# Side-chain changes in a minibinder against an anti-anti-sigma factor

The target was an anti-anti-sigma factor from Pseudonocardiaceae, a member of a protein family that helps regulate bacterial transcription.

Target sequence: MSLQVAGGGVVVSLKRAGTTSVLVVRGCVDAEAVPALREAADALVEGAGGAVVDLSDLSFFSSAAVEVLVAVSRRLAARGSRLHLVVSPVVHRVLCREGAEALFELHEFPAEAEEAAGARRDHPVLLSTYRWTAPTAPGEAAARAVTSCV

The site combined helical residues, including P89, H92, R93, R97, E101 and E112, with strand residues V87, E105, L106 and H107 and loop residues F104, E108 and F109.

The binder was a 76-residue protein with three helices.

Starting sequence: MEEELSKESKEAGKELIKIIEKDYPEEIKGIDKSLTQDLAIYAFYILKKQYNLSKEELKKRSIEKALAIVKKIKAQ

Computed backbone of the complex, before any changes:
Amino acid sequence: MSLQVAGGGVVVSLKRAGTTSVLVVRGCVDAEAVPALREAADALVEGAGGAVVDLSDLSFFSSAAVEVLVAVSRRLAARGSRLHLVVSPVVHRVLCREGAEALFELHEFPAEAEEAAGARRDHPVLLSTYRWTAPTAPGEAAARAVTSCV
Amino acid sequence: MEEELSKESKEAGKELIKIIEKDYPEEIKGIDKSLTQDLAIYAFYILKKQYNLSKEELKKRSIEKALAIVKKIKAQ
Repeated sequence: MSLQVAGGGVVVSLKRAGTTSVLVVRGCVDAEAVPALREAADALVEGAGGAVVDLSDLSFFSSAAVEVLVAVSRRLAARGSRLHLVVSPVVHRVLCREGAEALFELHEFPAEAEEAAGARRDHPVLLSTYRWTAPTAPGEAAARAVTSCV
Repeated sequence: MEEELSKESKEAGKELIKIIEKDYPEEIKGIDKSLTQDLAIYAFYILKKQYNLSKEELKKRSIEKALAIVKKIKAQ
């Protein structure tokens, strides 16, 4: 019985602050996380206001996830908006290697990104949580938990 | 434009890594040169986007920020 550290989990939380939607990503964004990141990103784009994806506190960020961010950027551009990303040096390095960094407004801290995206300082409303965790026991299936705070 | 800033940051990284290697060899000892350069590119990009600094001040602060990140990496 063992914990698979390298497989890690990812938690993606979608919040609304005023009309701005904020997708907070934590954990390990490997190729297996891409479908769930895509689902969360689709929900982010459904918002009418500004959009932020916070990637500032990840243990790993796969280049496979860049395609999701590019697709979001394209959908926002179609309505005259840009995607704001909060990036660590690790995430920035991946974006540059994929040649995608210029598609986004990059920020070091969440507060800067949220302000630039037009977020209000009201209490944010948690809309949903998406999570994938590495199995910690034999036979445990990956779980998707959705939490709506309405 | 973000494309222009990204290009400028990569060009600055080429100069900044030379300065860092010359003036701060002890601070980057044991850190890959490619990684150190990428940290300088990141630092330059972030600072230029957030502040309206002279070229000289931007270079100085970019080096300081990159070295601060190196220090955190070494502490792990």

Binder helix 2 supplied most of the interface, running from target R93 and R97, past P89 and L106, to E112. Helix 1 met the target around E101, A102 and E105, and helix 3 reached P89 and E108.

Every structure and binding outcome here came from computation rather than experiment. Each mutant was made from, and compared with, the best design so far, called the reference. All changes were in the binder.

## 1. Mutant Y42M

Y42M was expected to reduce affinity. In helix 2, binder Y42 lay against target V87, S88, P89 and H92 and hydrogen-bonded to the V87 backbone. Methionine kept those neighbours and reached target E108, but it lost the hydrogen bond, and the binder shifted, loosening helix 1 packing at target C96 and E101. The tyrosine probably helped fix the binder's orientation. The starting design remained the reference.

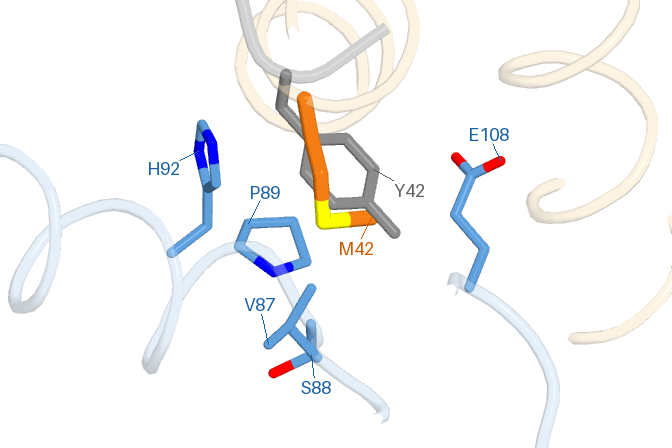
Y42M beside target V87, S88, P89, H92 and E108, with the old side chain gray, the new one orange and target residues blue. Dashes in these pictures mark polar contacts in a single prediction; the description keeps to bonds found in a majority of the models.

## 2. Mutant E2V/K49Y

A large reduction in affinity was expected for E2V/K49Y. Binder E2, in helix 1, had rested against target A102 and E105, while K49, in helix 2, touched target L106 and formed a salt bridge with E105. The mutant could not be placed reliably on the target. Losing the salt bridge may have contributed, but the effects of the two changes could not be separated, and neither was kept.

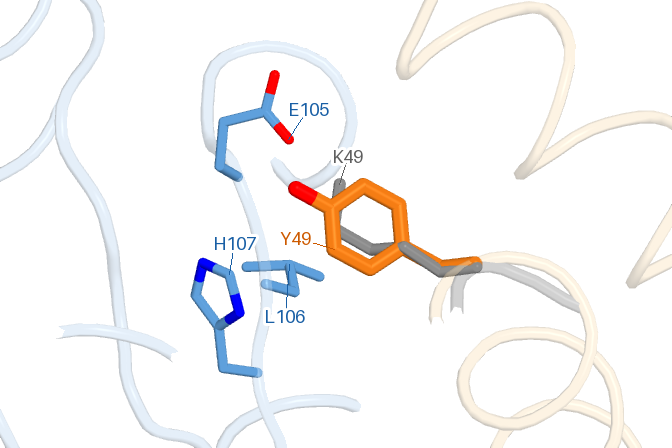
K49Y laid onto the reference pose, with target E105, L106 and H107.

## 3. Mutant E2N

E2N was expected to enhance affinity. The binder's glutamate had held a negative charge close to target E105. Asparagine preserved the contact with target A102 and hydrogen-bonded to E105 and the F104 backbone. Exchanging repulsion for hydrogen bonding apparently outweighed the packing lost between binder I46 and target H107, and between binder K49 and target E105. This mutant became the reference.

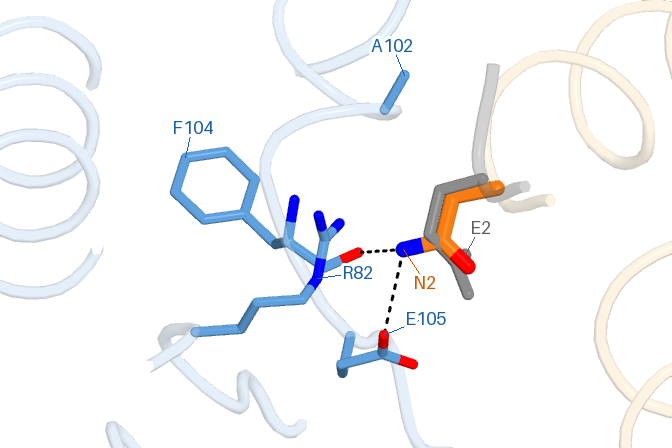
E2N with target R82, A102, F104 and E105.

## 4. Mutant N2I/K49V

With N2I/K49V, affinity was expected to fall sharply. No dependable binding pose emerged, but the chemistry suggested a cause. Isoleucine could not reproduce the hydrogen bonds from binder N2 to target F104 and E105, and valine could not replace the salt bridge from binder K49 to E105. Either loss, or both, could have mattered, and the pair was discarded.

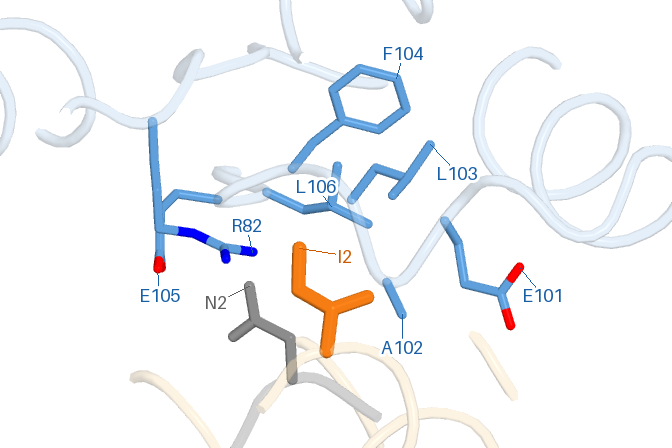
N2I overlaid on the reference pose, near target R82 and E101 through L106.

## 5. Mutant I41V

I41V left the expected affinity about the same. Binder I41, in helix 2, only grazed target H92, and so did the shorter valine. The deleted carbon seemed to contribute little to the interface. The reference kept isoleucine.

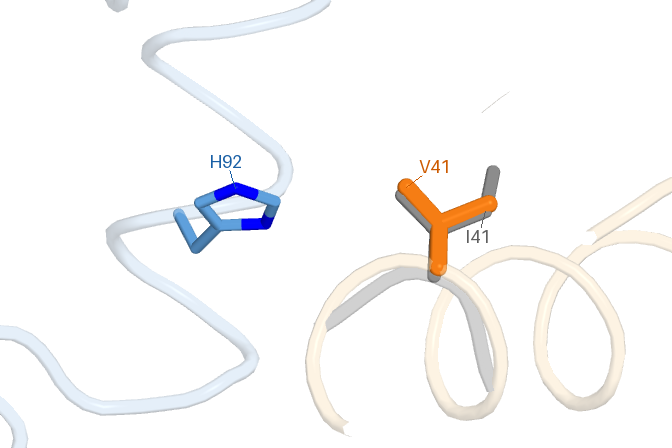
I41V next to target H92.

## 6. Mutant Y42F

Reduced affinity was expected from Y42F. Phenylalanine still lay against target S88, P89 and H92, but it lost both the packing against V87 and the hydrogen bond to its backbone. Because the two side chains differ only by a hydroxyl, this comparison pointed to that group more directly than Y42M had. An aromatic ring alone appeared insufficient, and Y42 stayed.

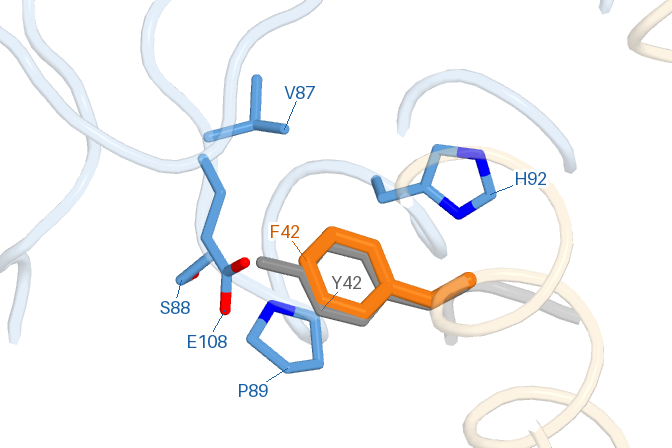
Y42F among target V87, S88, P89, H92 and E108.

## 7. Mutant I17L/I46M

Together, I17L/I46M were expected to enhance affinity. Binder position 17, in helix 1, had no lasting contact with the target before or after. In helix 2, I46 had touched only target E108, whereas the longer, more flexible methionine also reached L106 and H107. This broader packing was a plausible explanation, although an effect of L17 within the binder could not be excluded. Both changes joined N2 in the reference.

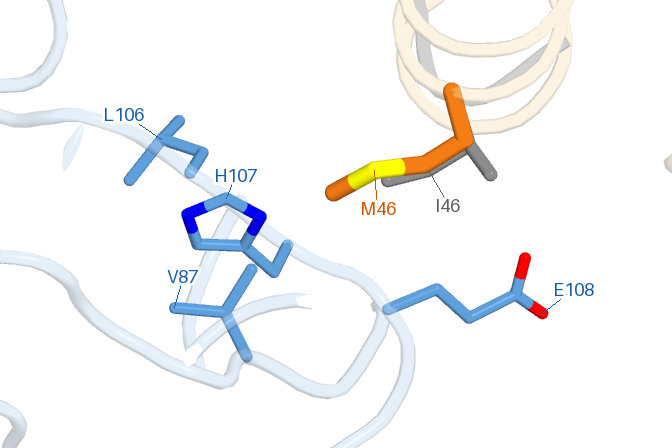
I46M with target V87, L106, H107 and E108.

## 8. Mutant N2K

N2K was expected to reduce affinity. Lysine touched target A102 and formed a salt bridge with E105, but gave up asparagine's hydrogen bond to the F104 backbone. Although opposite charges attract, a short amide able to engage both backbone and side chain seemed to suit this spot better. N2 was retained.

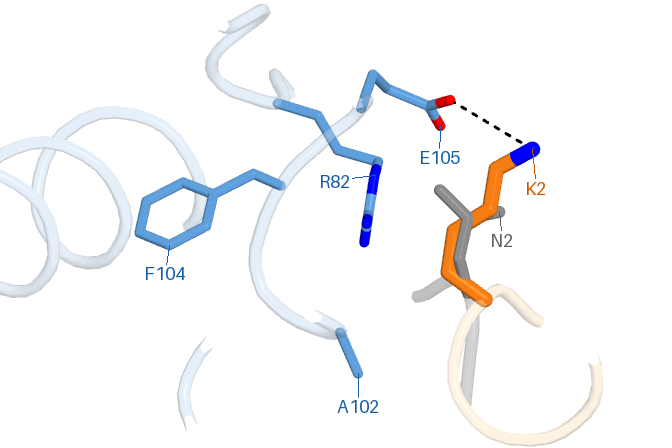
N2K beside target R82, A102, F104 and E105.

## 9. Mutant D32L

For D32L, the expected reduction in affinity was large. Binder D32, in the loop before helix 2, made only glancing contact with target R93, and the mutant had no trustworthy pose. So slight a contact did not explain the result. Aspartate may have supported the loop's shape or complemented the nearby positive charge, and it stayed in the reference.

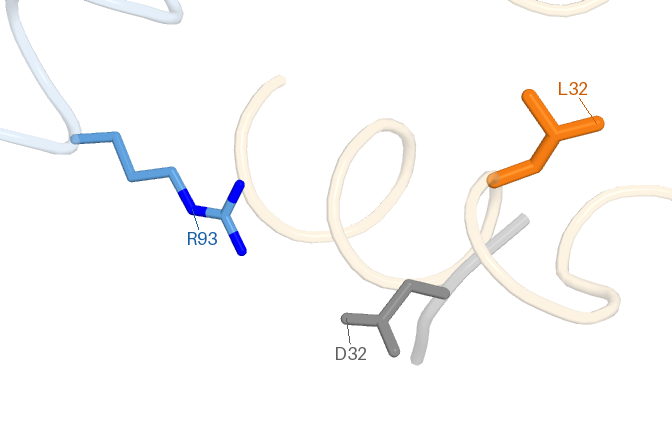
D32L laid onto the reference pose, near target R93.

## 10. Mutant Q50R

Enhanced affinity was expected for Q50R. In the reference, binder Q50 in helix 2 scarcely reached target E112. Arginine formed salt bridges with target E108 and E112 and lay against F109. Its length and positive charge probably suited this acidic edge of the site. R50 was carried forward into the new reference.

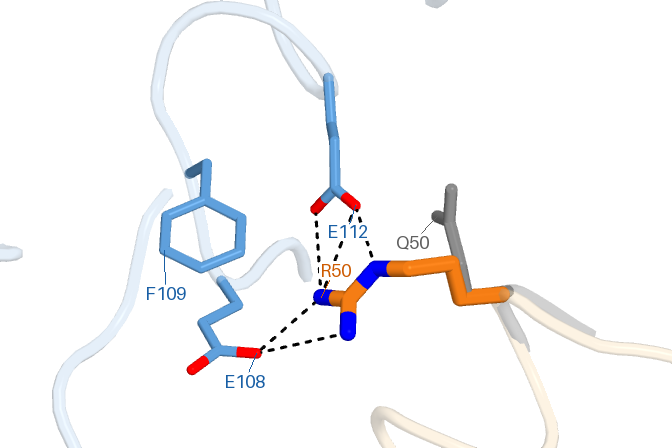
Q50R with target E108, F109 and E112.

## 11. Mutant S34Y

S34Y was expected to reduce affinity. Binder S34, early in helix 2, hydrogen-bonded to target R93, which tyrosine merely brushed. Both side chains carry a hydroxyl, but the ring presumably held it too far out to make the same bond. The reference kept serine.

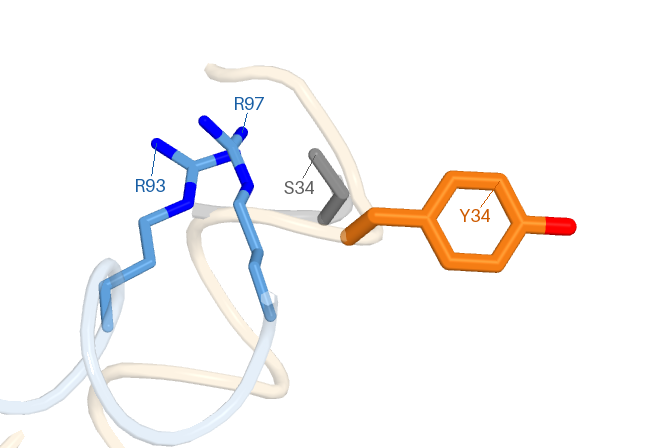
S34Y near target R93 and R97.

## 12. Mutant M46W

The change M46W was expected to reduce affinity greatly. Binder M46 had fitted along target L106, H107 and E108, whereas the tryptophan mutant could not be positioned with confidence. The bulky, rigid ring was probably unable to follow a surface that accommodated a flexible chain. M46 remained.

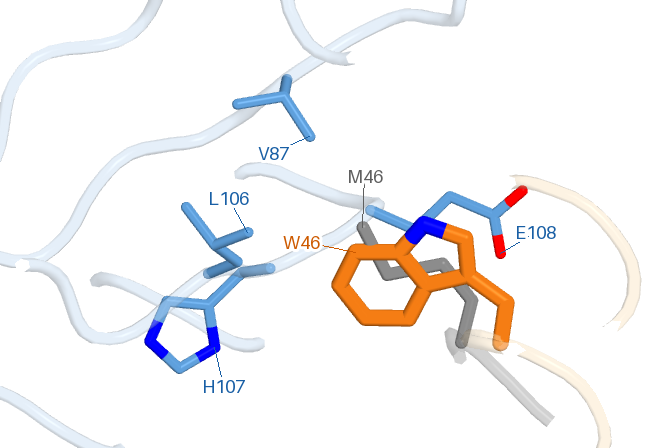
M46W superimposed on the reference pose, with target V87, L106, H107 and E108.

## 13. Mutant M1S

No appreciable change in affinity was expected from M1S. Neither residue at the binder's amino terminus engaged the target consistently. Binder Y42 picked up a contact with target E108, without evident benefit, and the reference was unchanged.

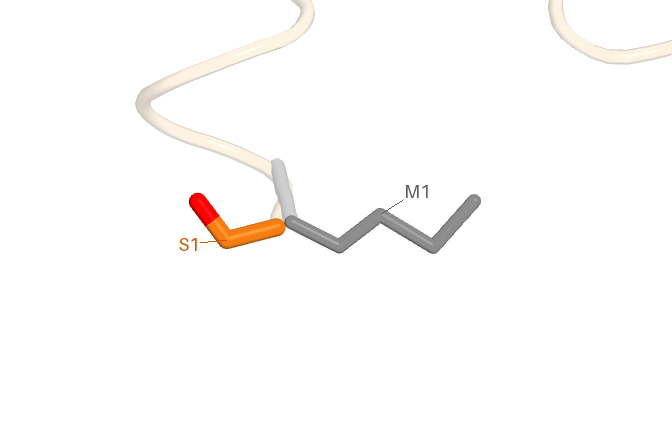
M1S, with no target residue close enough to be shown.

## 14. Mutant N2I/D38A

N2I/D38A brought a steep drop in expected affinity. Binder N2 had hydrogen-bonded to target F104 and E105, and D38, in helix 2, had formed salt bridges with target R93 and R97. The mutant lacked the polar groups for these interactions and yielded no reliable pose. Neither change was tested alone, so the cost of each remained unknown. Both were dropped.

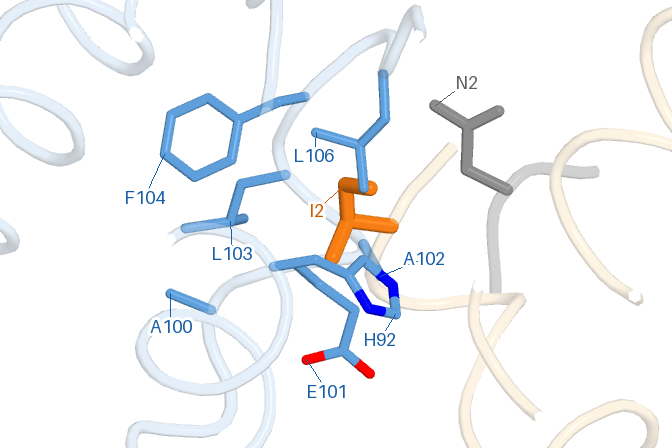
N2I laid onto the reference pose, with target H92, A100 through F104, and L106.

## 15. Mutant N2L/E3M

Affinity was expected to be much reduced by N2L/E3M. Both original helix 1 residues had touched target A102, and the mutant's placement was too uncertain to assign new contacts. Leucine's inability to make the asparagine hydrogen bonds was a reasonable explanation, but E3M might also have contributed. The reference stood.

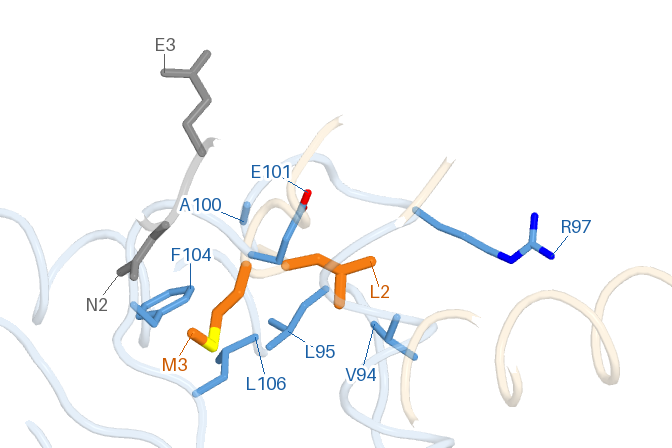
N2L/E3M overlaid on the reference pose, near target residues including R97, E101, F104 and L106.

## 16. Mutant N2E/Y42I

N2E/Y42I was expected to reduce affinity severely. No convincing pose was obtained. Glutamate restored the negative charge that had sat beside target E105 in the starting design, while isoleucine removed the ring and hydroxyl that had engaged target V87, S88, P89 and H92. Earlier single changes suggested that both could be costly, without establishing their shares here. Neither was adopted.

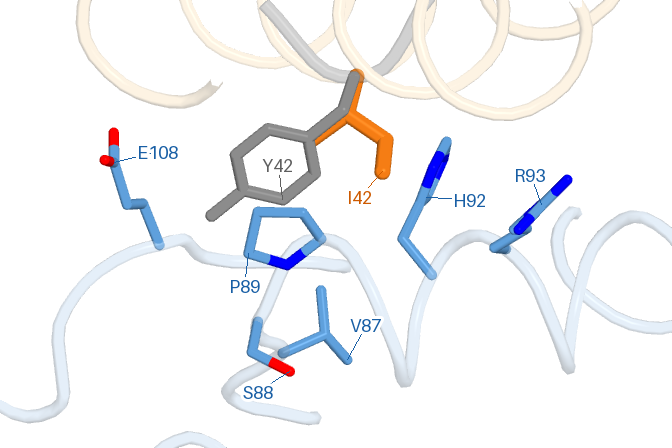
Y42I laid onto the reference pose, with target V87, S88, P89, H92, R93 and E108.

## 17. Mutant D32E

With D32E, expected affinity was essentially unchanged. The longer glutamate turned a marginal contact with target R93 into a salt bridge, perhaps offset by the cost of ordering a flexible side chain. Set beside D32L, this suggested that the binder loop tolerated another acid far better than a hydrophobic residue. The reference kept D32.

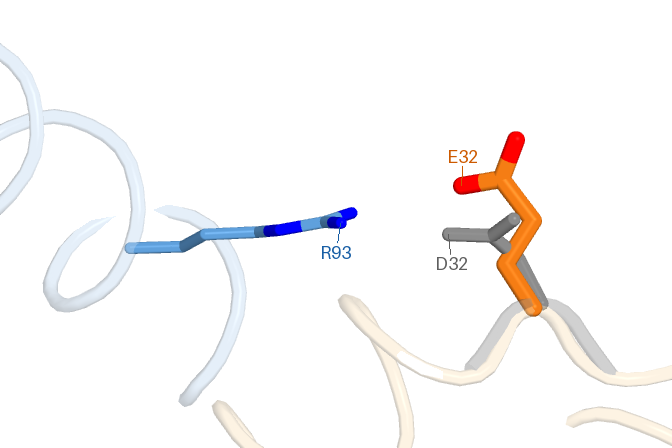
D32E beside target R93.

## The final design and the target's preferences

The best design was mutant 10, which carried E2N/I17L/I46M/Q50R relative to the start. These changes together were expected to enhance affinity greatly, and the interface was predicted with confidence.

Final sequence: MNEELSKESKEAGKELLKIIEKDYPEEIKGIDKSLTQDLAIYAFYMLKKRYNLSKEELKKRSIEKALAIVKKIKAQ

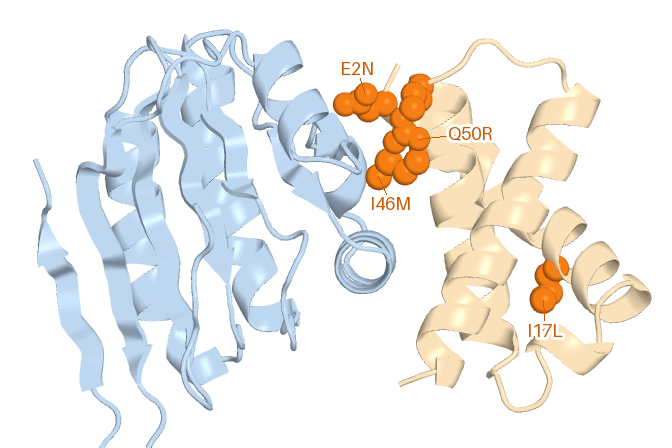
The final complex, with the target pale blue, the binder pale orange and the side chains changed from the start shown as orange spheres.

Along binder helix 2, the predictions favored tyrosine at position 42, with its ring against target P89 and H92 and its hydroxyl bonded to the V87 backbone. They favored flexible methionine at position 46, gained together with L17, over target L106, H107 and E108. In helix 1, the preferred residue at position 2 was asparagine, a short, neutral hydrogen-bonding partner for target F104 and E105.

Around these positions, the favored design matched the target's charges. Binder R50 paired with target E108 and E112, while the small, polar S34 and acidic D38 faced target R93, with D38 also reaching R97. Binder K10 and K65 formed further salt bridges, and L39, Y45 and I69 added packing, although none of these was varied. Binder K49 finished against target L106 without its original salt bridge, and its individual importance remained unresolved.

The predictions disfavored removing the hydroxyl at binder position 42, placing large aromatic residues at 34 or 46, putting leucine in place of the acid at 32, and introducing either charge at 2. Hydrophobic residues at position 2 also fared poorly, though always alongside another change. Overall, they favored side chains whose length and polar groups fitted the local surface, and an added salt bridge did not by itself ensure higher expected affinity.